The starting design was a 123-residue nanobody (VHH) that could not be placed with confidence on its target, a 3-oxoacyl-[acyl-carrier-protein] reductase from Dikarya. The structures and binding effects described here, however plausible, were computed and not measured.

Target sequence: MGDYALPLSGKVAVVTGGSRSIGEAIAMELARRGATVVITHVSARSEAHVKEICARIEALPHKPSAHSIRVDLSTLSAPEQVTSSLLEWRGKDLSIDILVNNAGVERVKGLGEISVDDYDTVFNLNVRGVILLTQALLPYLNKNGRIINIGSVGGRSAFKDLSLYCASKAALEGLTRSWAAELGGNGITVNCVAPGPVPSELLDNIPKEIVEMQKTTTPLENRLGTTEEIGNIVAGLAGRDGAWITGQVISASGGWAVY

Starting nanobody sequence: DVQLVESGGGLVQPGGSLRLSCAASGFTYSIDQMGWFRQAPGKEREFIGAINIRSGRKFYAVSEWGRFTISRDNSKNTLYLQMNSLRPEDTAVYYCAALRMRGINGSGSLLYWGQGTLVTVSS

Co-folded model of the target and the binder:
């Protein structure tokens, strides 16, 4: 794109779980393309980093706005908290063009060791939280809007000891299809981006031997993807170029998984 | 637990060939990748190559392409390293490794090691 090409100028985007990793990269790339970005995060510990992210966004040459909301999206009160914060921020003029449902959690437990608390932890955030927030924001979602659910290749592939996580990401694929059918009349697209393995904050703590062996998992360049690559894909779907893609699960995995 | 046992090491002349084996036992159905590393005296452990168990895809360190070949016998859970055109610089302890993937980014993954088998290349 040229130096003045801002394809998301005038758009408002909400990115859940935007304080690190894939969520941070999505928020930054949407802002780089011109969007006003709202980031949710859950912990007081991330507050300083979220302020830094917002400051970096606001420092971009085109000066986009950034806003943050501290909220635990696994709670039943979270949709009202988010809605109230957005209305306080924007007033009666609140409108949303892009909703990225990225917040999520996993629990590493083998079959036979799964507790009800493990189920609640994963499903209250990864499934119920997504449903309730999307519902609460729907009245403010503009024509030609975008809902982008961040899934995982685990929604269709096996990760041992991650059955709750994998099931929750498969559920997002079903929600994606149904919501696309319901909302298409207003030009709204609903898609699921399913990343493969990407580096995280924990990559520096992963033994180099594990990193070397993981190179066999990805046909494209024999490497892990980056959070920036996922951010670029999401931002592309959010714009005009994504207008004829809806109801899809897009494997953003370098060919690790093929759908 | 996964158990890995290397065999096939020994003394070989420069230009010769050797085939290393790594027999896997235990919870082998939980292993996602297997590979070979080596450690020469006084040097850091060096990656040679790996195979993805499910897809059969292989990846080799750039420095070892062309001389070394990894293969696997699925029916016996055995990984092989065929080494050709051996040089004195290939003298090292060769280790088999198995990786059980956990988490999206490999966080919490388990890496299992064999005891190693010594390869000495000298005249």
């Amino acid at each position: 794109m040229g130096d003045y090409a801002l394809p998301l100028s005038g758009k408002v985007a909400v990115v859940t779980g935007g304080s690190r990793s894939i969520g941070e990269a999505i928020a930054m790339e949407l802002a780089r393309r011109g969007a006003t970005v709202v980031i949710t995060h859950v912990s007081a510990r991330s507050e300083a980093h979220v302020k830094e992210i917002c400051a970096r966004i606001e420092a971009l040459p085109h000066k986009p706005s950034a806003h943050s909301i501290r909220v635990d999206l696994s709670t039943l009160s979270a949709p009202e908290q988010v809605t109230s914060s957005l209305l306080e921020w924007r007033g009666k003029d609140l409108s949303i063009d892009i909703l990225v449902n990225n917040a999520g959690v996993e629990r590493v437990k083998g079959l036979g060791e799964i507790s009800v608390d493990d189920y609640d932890t994963v499903f209250n955030l990864n499934v119920r939280g997504v449903i309730l927030l999307t519902q609460a924001l729907l009245p403010y979602l503009n024509k030609n809007g975008r809902i982008i659910n961040i899934g995982s290749v685990g929604g269709r592939s096996a990760f041992k000891d991650l059955s709750l996580y994998c099931a929750s990401k498969a559920a997002l694929e079903g929600l994606t299809r149904s919501w696309a059918a319901e909302l298409g009349g207003n030009g709204i697209t609903v898609n699921c981006v399913a990343p493969g393995p990407v580096p995280s904050e924990l990559l520096d703590n992963i033994p180099k031997e594990i990193v070397e062996m993981q190179k066999t998992t990805t046909p494209l360049e024999n490497r892990l993807g980056t959070t920036e690559e996922i951010g670029n894909i999401v931002a592309g779907l959010a714009g005009r170029d994504g207008a004829w893609i809806t109801g899809q699960v897009i494997s953003a995995s370098g060919g690790w998984a093929v759908y | 637990d996964v158990q890995l046992v290397e065999s096939g090491g020994g003394l070989v002349q420069p230009g010769g060939s050797l085939r290393l084996s790594c027999a896997a036992s235990g919870f082998t159905y939980s292993i996602d990748q297997m590979g070979w590393f080596r450690q020469a005296p006084g040097k850091e452990r060096e990656f040679i190559g790996a195979i993805n168990i499910r897809s059969g895809r292989k990846f080799y360190a750039v420095s070892e392409w062309g001389r070394f070949t990894i293969s696997r016998d699925n029916s016996k859970n055995t990984l092989y390293l065929q080494m050709n055109s051996l040089r004195p610089e290939d003298t090292a302890v060769y280790y088999c490794a198995a990786l059980r993937m956990r988490g999206i980014n490999g966080s919490g993954s388990l890496l299992y090691w064999g005891q190693g088998t010594l390869v000495t290349v000298s005249s």

Residues were numbered sequentially along each chain, without an antibody numbering scheme. Every substitution was made in the binder, starting from the best design so far, termed the current lead.

In trial 1, the binder carrying R57K in CDR2 was predicted to bind more weakly than the starting design. Lysine preserved the positive charge but lacked arginine's broad, hydrogen-bonding guanidinium group. Neither design had a reliable placement on the target, so no contact could account for the difference, and R57 was retained.

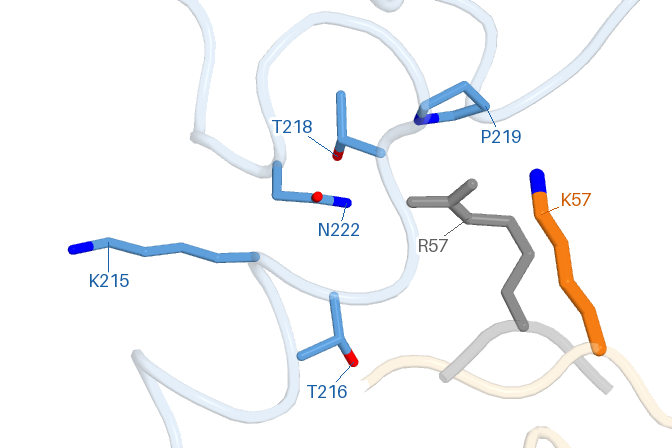
Close-up of binder R57K, with the old side chain in gray, the new one in orange and target residues K215, T216, T218, P219 and N222 in blue. Dashes in these pictures mark polar contacts in a single prediction; the text counts only contacts that most of the models share.

In trial 2, the CDR1 variant Q33S was modelled as a better binder than the starting design and became the current lead. The nanobody now adopted a defined pose, in which S33 formed a hydrogen bond to the backbone of target M213, a helical residue. A short hydroxyl side chain may have allowed a close approach to the helix that the longer glutamine hindered.

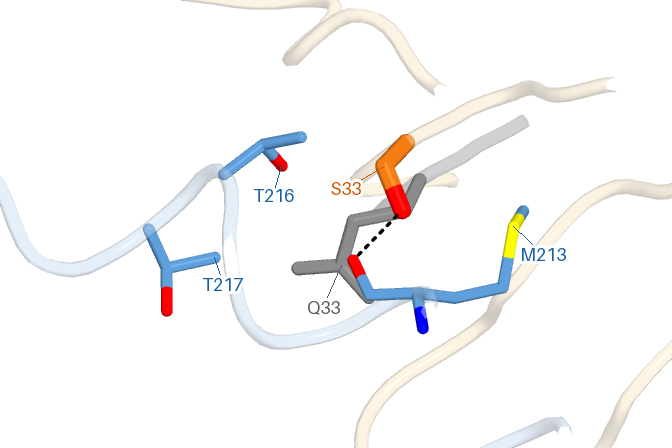
Binder Q33S with target residues M213, T216 and T217.

Trial 3 introduced R100E in CDR3, and predicted binding rose relative to the current lead. R100 had formed a salt bridge with target D161, but it had also lain against target K160, bringing like charges together. E100 only grazed K160, while binder D32 gained a hydrogen bond to target T217. Relief of the repulsion, together with this new bond, plausibly outweighed the lost salt bridge. The substitution was carried forward.

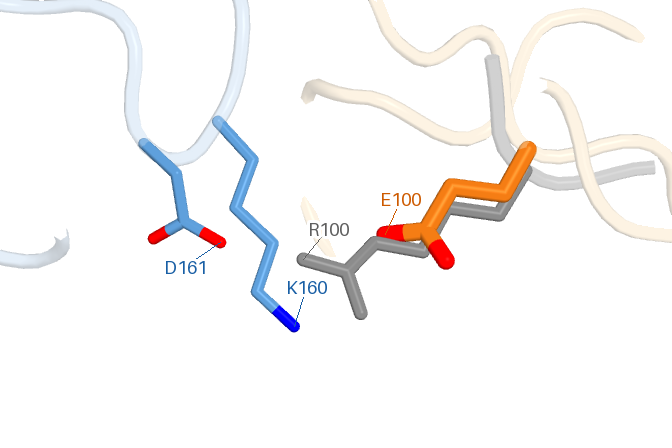
Binder R100E beside target residues K160 and D161.

With N52A in place in CDR2, in trial 4, the target was predicted to be engaged less well than by the current lead. N52 had rested on target T216, whereas A52 lay against T217, and binder A50 and F59 came into contact with T216. The hydrogen bond from binder S33 to the target M213 backbone was lost. The new packing apparently did not compensate, and N52 was kept.

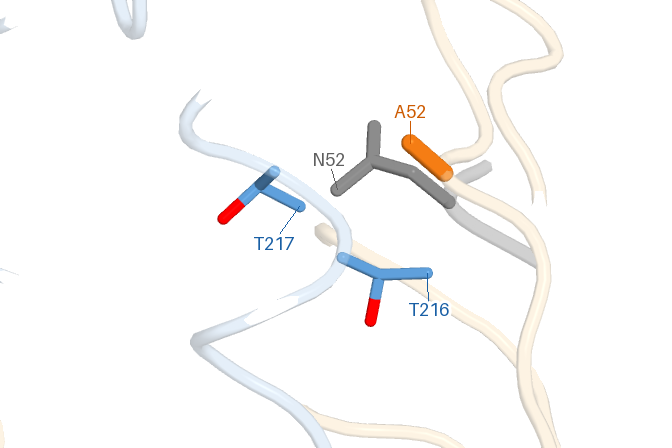
Binder N52A with target residues T216 and T217.

Carrying M101V in CDR3, the binder of trial 5 was expected to be weaker than the current lead. M101 had packed against P197 in a target loop, but valine made no lasting contact, and binder R54 also lost its packing on target W256. The shorter, β-branched side chain probably lacked the reach of methionine despite being similarly hydrophobic. The substitution was discarded.

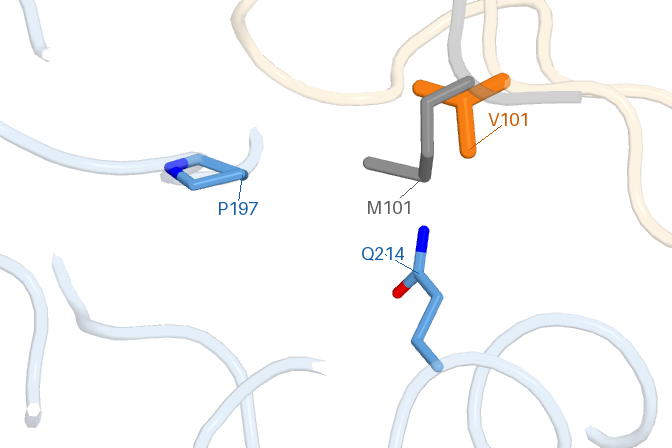
Binder M101V near target residues P197 and Q214.

In trial 6, the CDR3 variant S109Y was computed to be a better binder than the current lead and replaced it. Serine had only brushed target I210 and Q214, whereas tyrosine packed against target I206, P207 and I210. Binder A97 also gained contact with target M213. The aromatic ring likely covered a nonpolar patch, where a loop meets the helix, that serine was too small to bury.

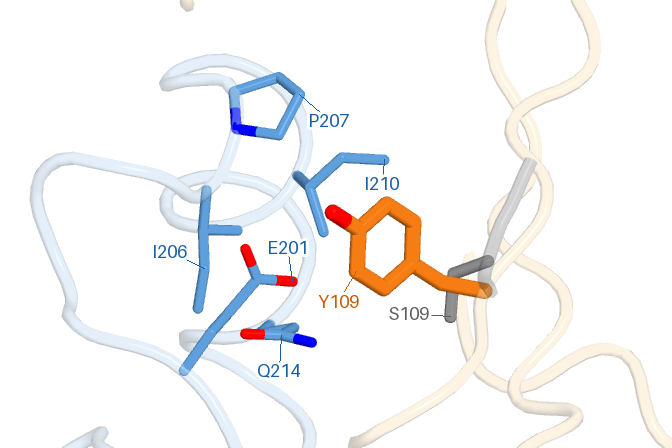
Binder S109Y among target residues E201, I206, P207, I210 and Q214.

Trial 7 placed R102L in CDR3, and predicted binding fell below that of the current lead. R102 had made only marginal contact with target D161, and leucine found no steady partner. So light a contact offered little explanation, although the arginine may have contributed a longer-range attraction to the aspartate. R102 was retained.

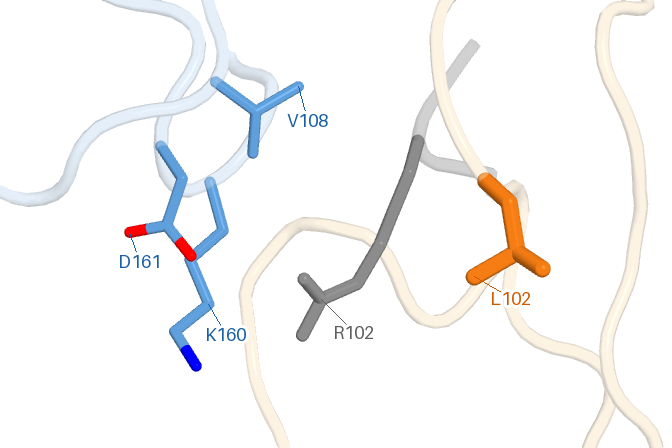
Binder R102L with target residues V108, K160 and D161.

With Y29W in CDR1, in trial 8, the modelled binder engaged the target about as well as the current lead did. Tyrosine and tryptophan both packed against A158 in a target loop. The larger ring found no additional partner, suggesting that either aromatic sufficed to cover this small side chain. The current lead kept Y29.

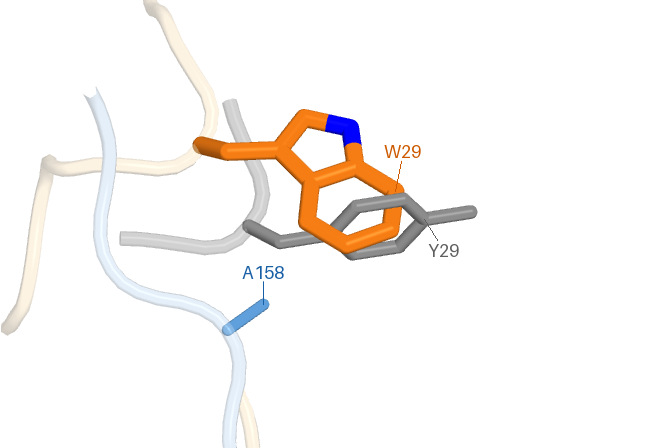
Binder Y29W next to target residue A158.

In trial 9, the binder carrying R54S in CDR2 was predicted to be far weaker than the current lead. R54 had both packed against target W256 and donated a hydrogen bond to its backbone, while S54 had no persistent contact with the target. Arginine combines a long packing surface with a polar tip, and serine was presumably too short to supply either interaction. The substitution was rejected.

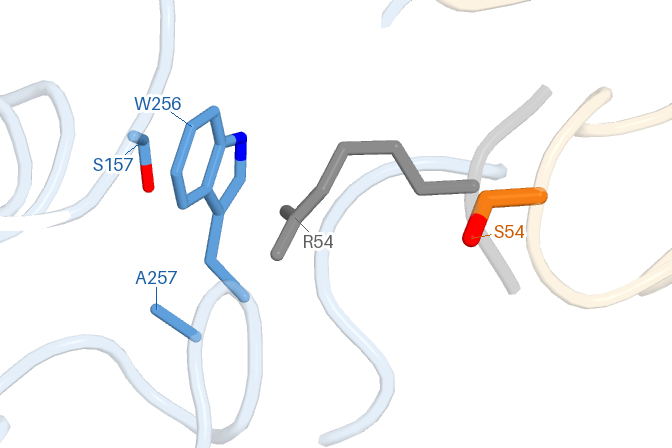
Binder R54S with target residues S157, W256 and A257.

In trial 10, the variant combining S30W in CDR1 with G108R in CDR3 was modelled as a better binder than the current lead, and both substitutions were carried forward. S30 had scarcely reached target K160, whereas W30 lay along target A158, F159 and K160. R108 made a glancing contact with target E106, where glycine had made no steady one. Elsewhere, binder R102 gained packing on target K160. Binder Y29 and D32 lost their packing on target A158 and T217, respectively, and binder N52 lost a hydrogen bond to the target T216 backbone. Coverage of the loop by the broad indole ring was a plausible source of the gain, but R108 also offered a complementary charge, and neither substitution was tested alone.

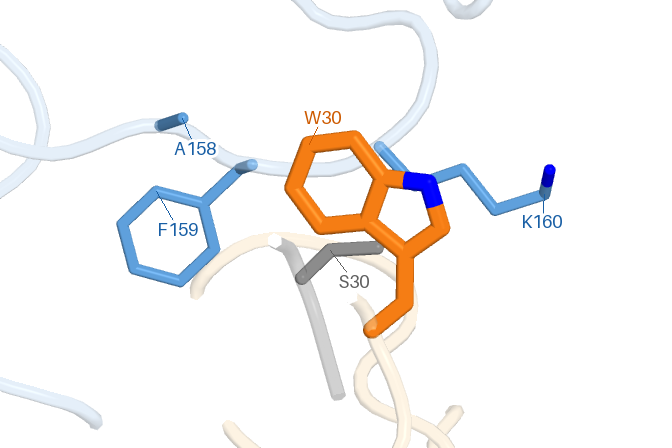
Binder S30W with target residues A158, F159 and K160.

Trial 11 introduced A97M at the base of CDR3, and predicted binding dropped far below that of the current lead. A97 had packed against target M213, and with methionine in its place the nanobody could no longer be positioned reliably. The alanine probably occupied a tight space that could not accept a longer side chain, although no dependable structure was available to confirm this. A97 was kept.

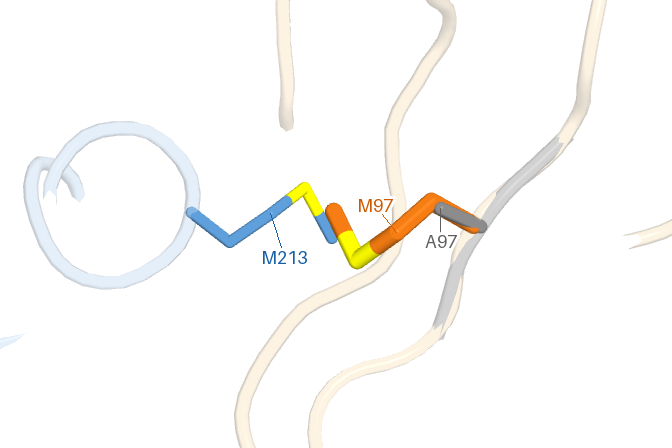
Binder A97M, with the variant laid onto the earlier design's pose, beside target residue M213.

With W30Q in CDR1 and R102D in CDR3, in trial 12, the target was expected to be engaged less well than by the current lead. Q30 packed on target K160 and hydrogen-bonded to its backbone, but gave up the tryptophan's contacts with target A158 and F159. R102 had lain against K160 despite their like charges, and D102 made no stable contact. Binder T28 gained packing on K160, while binder D32 regained its packing on target T217 and binder N52 its bond to the target T216 backbone. These gains and the removal of a repulsion seemingly failed to offset the lost packing. The cost could not be assigned to either substitution, and neither was adopted.

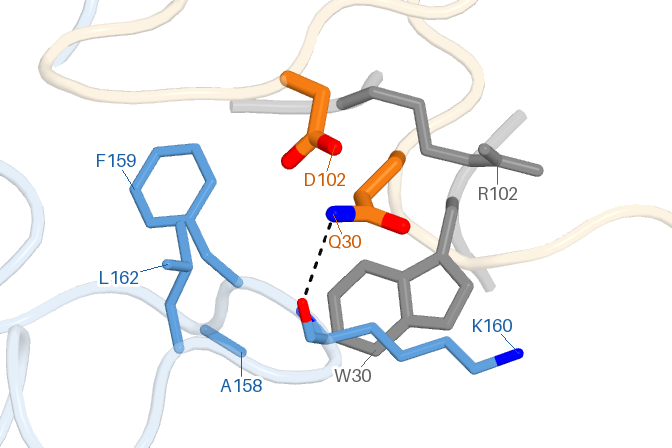
Binder W30Q and R102D with target residues A158, F159, K160 and L162.

Carrying F59A in CDR2, the binder of trial 13 was computed to be weaker than the current lead. F59 had spanned target K215 and N222, whereas alanine reached only K215. Binder S33 lost its hydrogen bond to the target M213 backbone, and binder L99 no longer packed on target Q214. The phenyl ring may therefore have helped to seat the nanobody along the helix, beyond supplying its own contacts. F59 was retained.

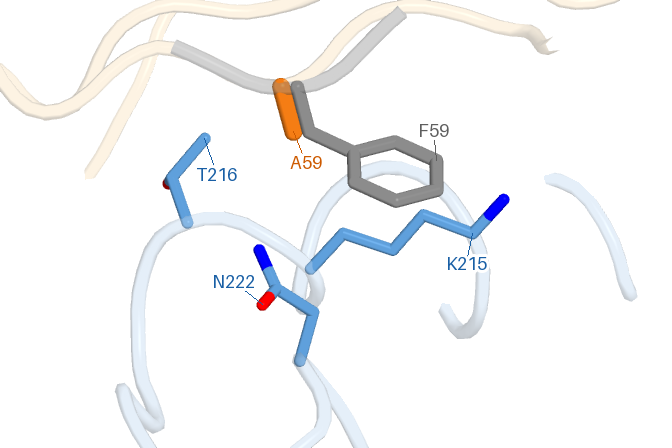
Binder F59A with target residues K215, T216 and N222.

In trial 14, the CDR3 variant L111F was predicted to be about as good a binder as the current lead. Both side chains packed against target E209, I210 and M213. Binder R54 gained contact with target W256 and binder Y109 with target P207, while binder L99 and Y109 both lost contact with target Q214. The site appeared to accept either hydrophobic residue, with the surrounding changes roughly cancelling, and L111 stayed.

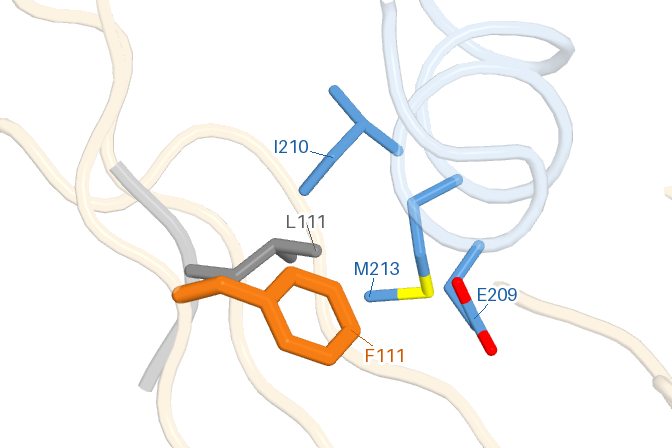
Binder L111F with target residues E209, I210 and M213.

The best design overall was that of trial 10, which carried S30W, Q33S, R100E, G108R and S109Y. It was predicted to bind far better than the starting design, and its interface was modelled with moderate confidence.

Final nanobody sequence: DVQLVESGGGLVQPGGSLRLSCAASGFTYWIDSMGWFRQAPGKEREFIGAINIRSGRKFYAVSEWGRFTISRDNSKNTLYLQMNSLRPEDTAVYYCAALEMRGINGSRYLLYWGQGTLVTVSS

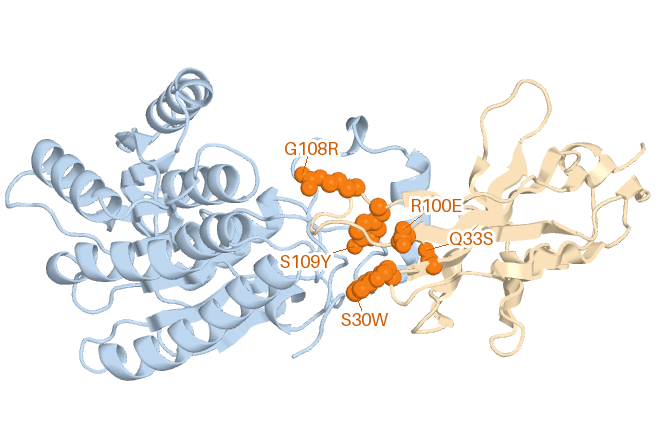
The whole final complex, with the target in pale blue, the binder in pale orange and the side chains that differ from the starting design as orange spheres.

Taken together, the predictions favored a binder that covered the helical target stretch from E209 to T217 with nonpolar side chains and well-placed hydrogen bonds. In the final model, binder A97, L99 and L111, with framework F37, F47 and W113, supplied packing around target M213, and binder N52, F59 and Y109 extended it. Hydrogen bonds joined binder S33 and R57 to the backbones of target M213 and T216, binder D32 to target T217, and the backbone of binder G106 to target Q214. Along this face, the preferred binder residues were small at 33 and 97, aromatic at 59 and 109, asparagine at 52 and arginine at 57, while leucine and phenylalanine served about equally at 111.

At the surrounding target loops, the predictions favored glutamate over arginine at binder position 100, near target K160, and tryptophan at position 30, which was introduced together with R108. They also favored keeping the long side chains of binder R54, M101 and R102, even though the first two showed no steady contact in the final model. The changes they disfavored most were added bulk at position 97 and shortening of R54 to serine. Trimming N52, F59 or M101, or replacing R102 with leucine, also lowered predicted binding.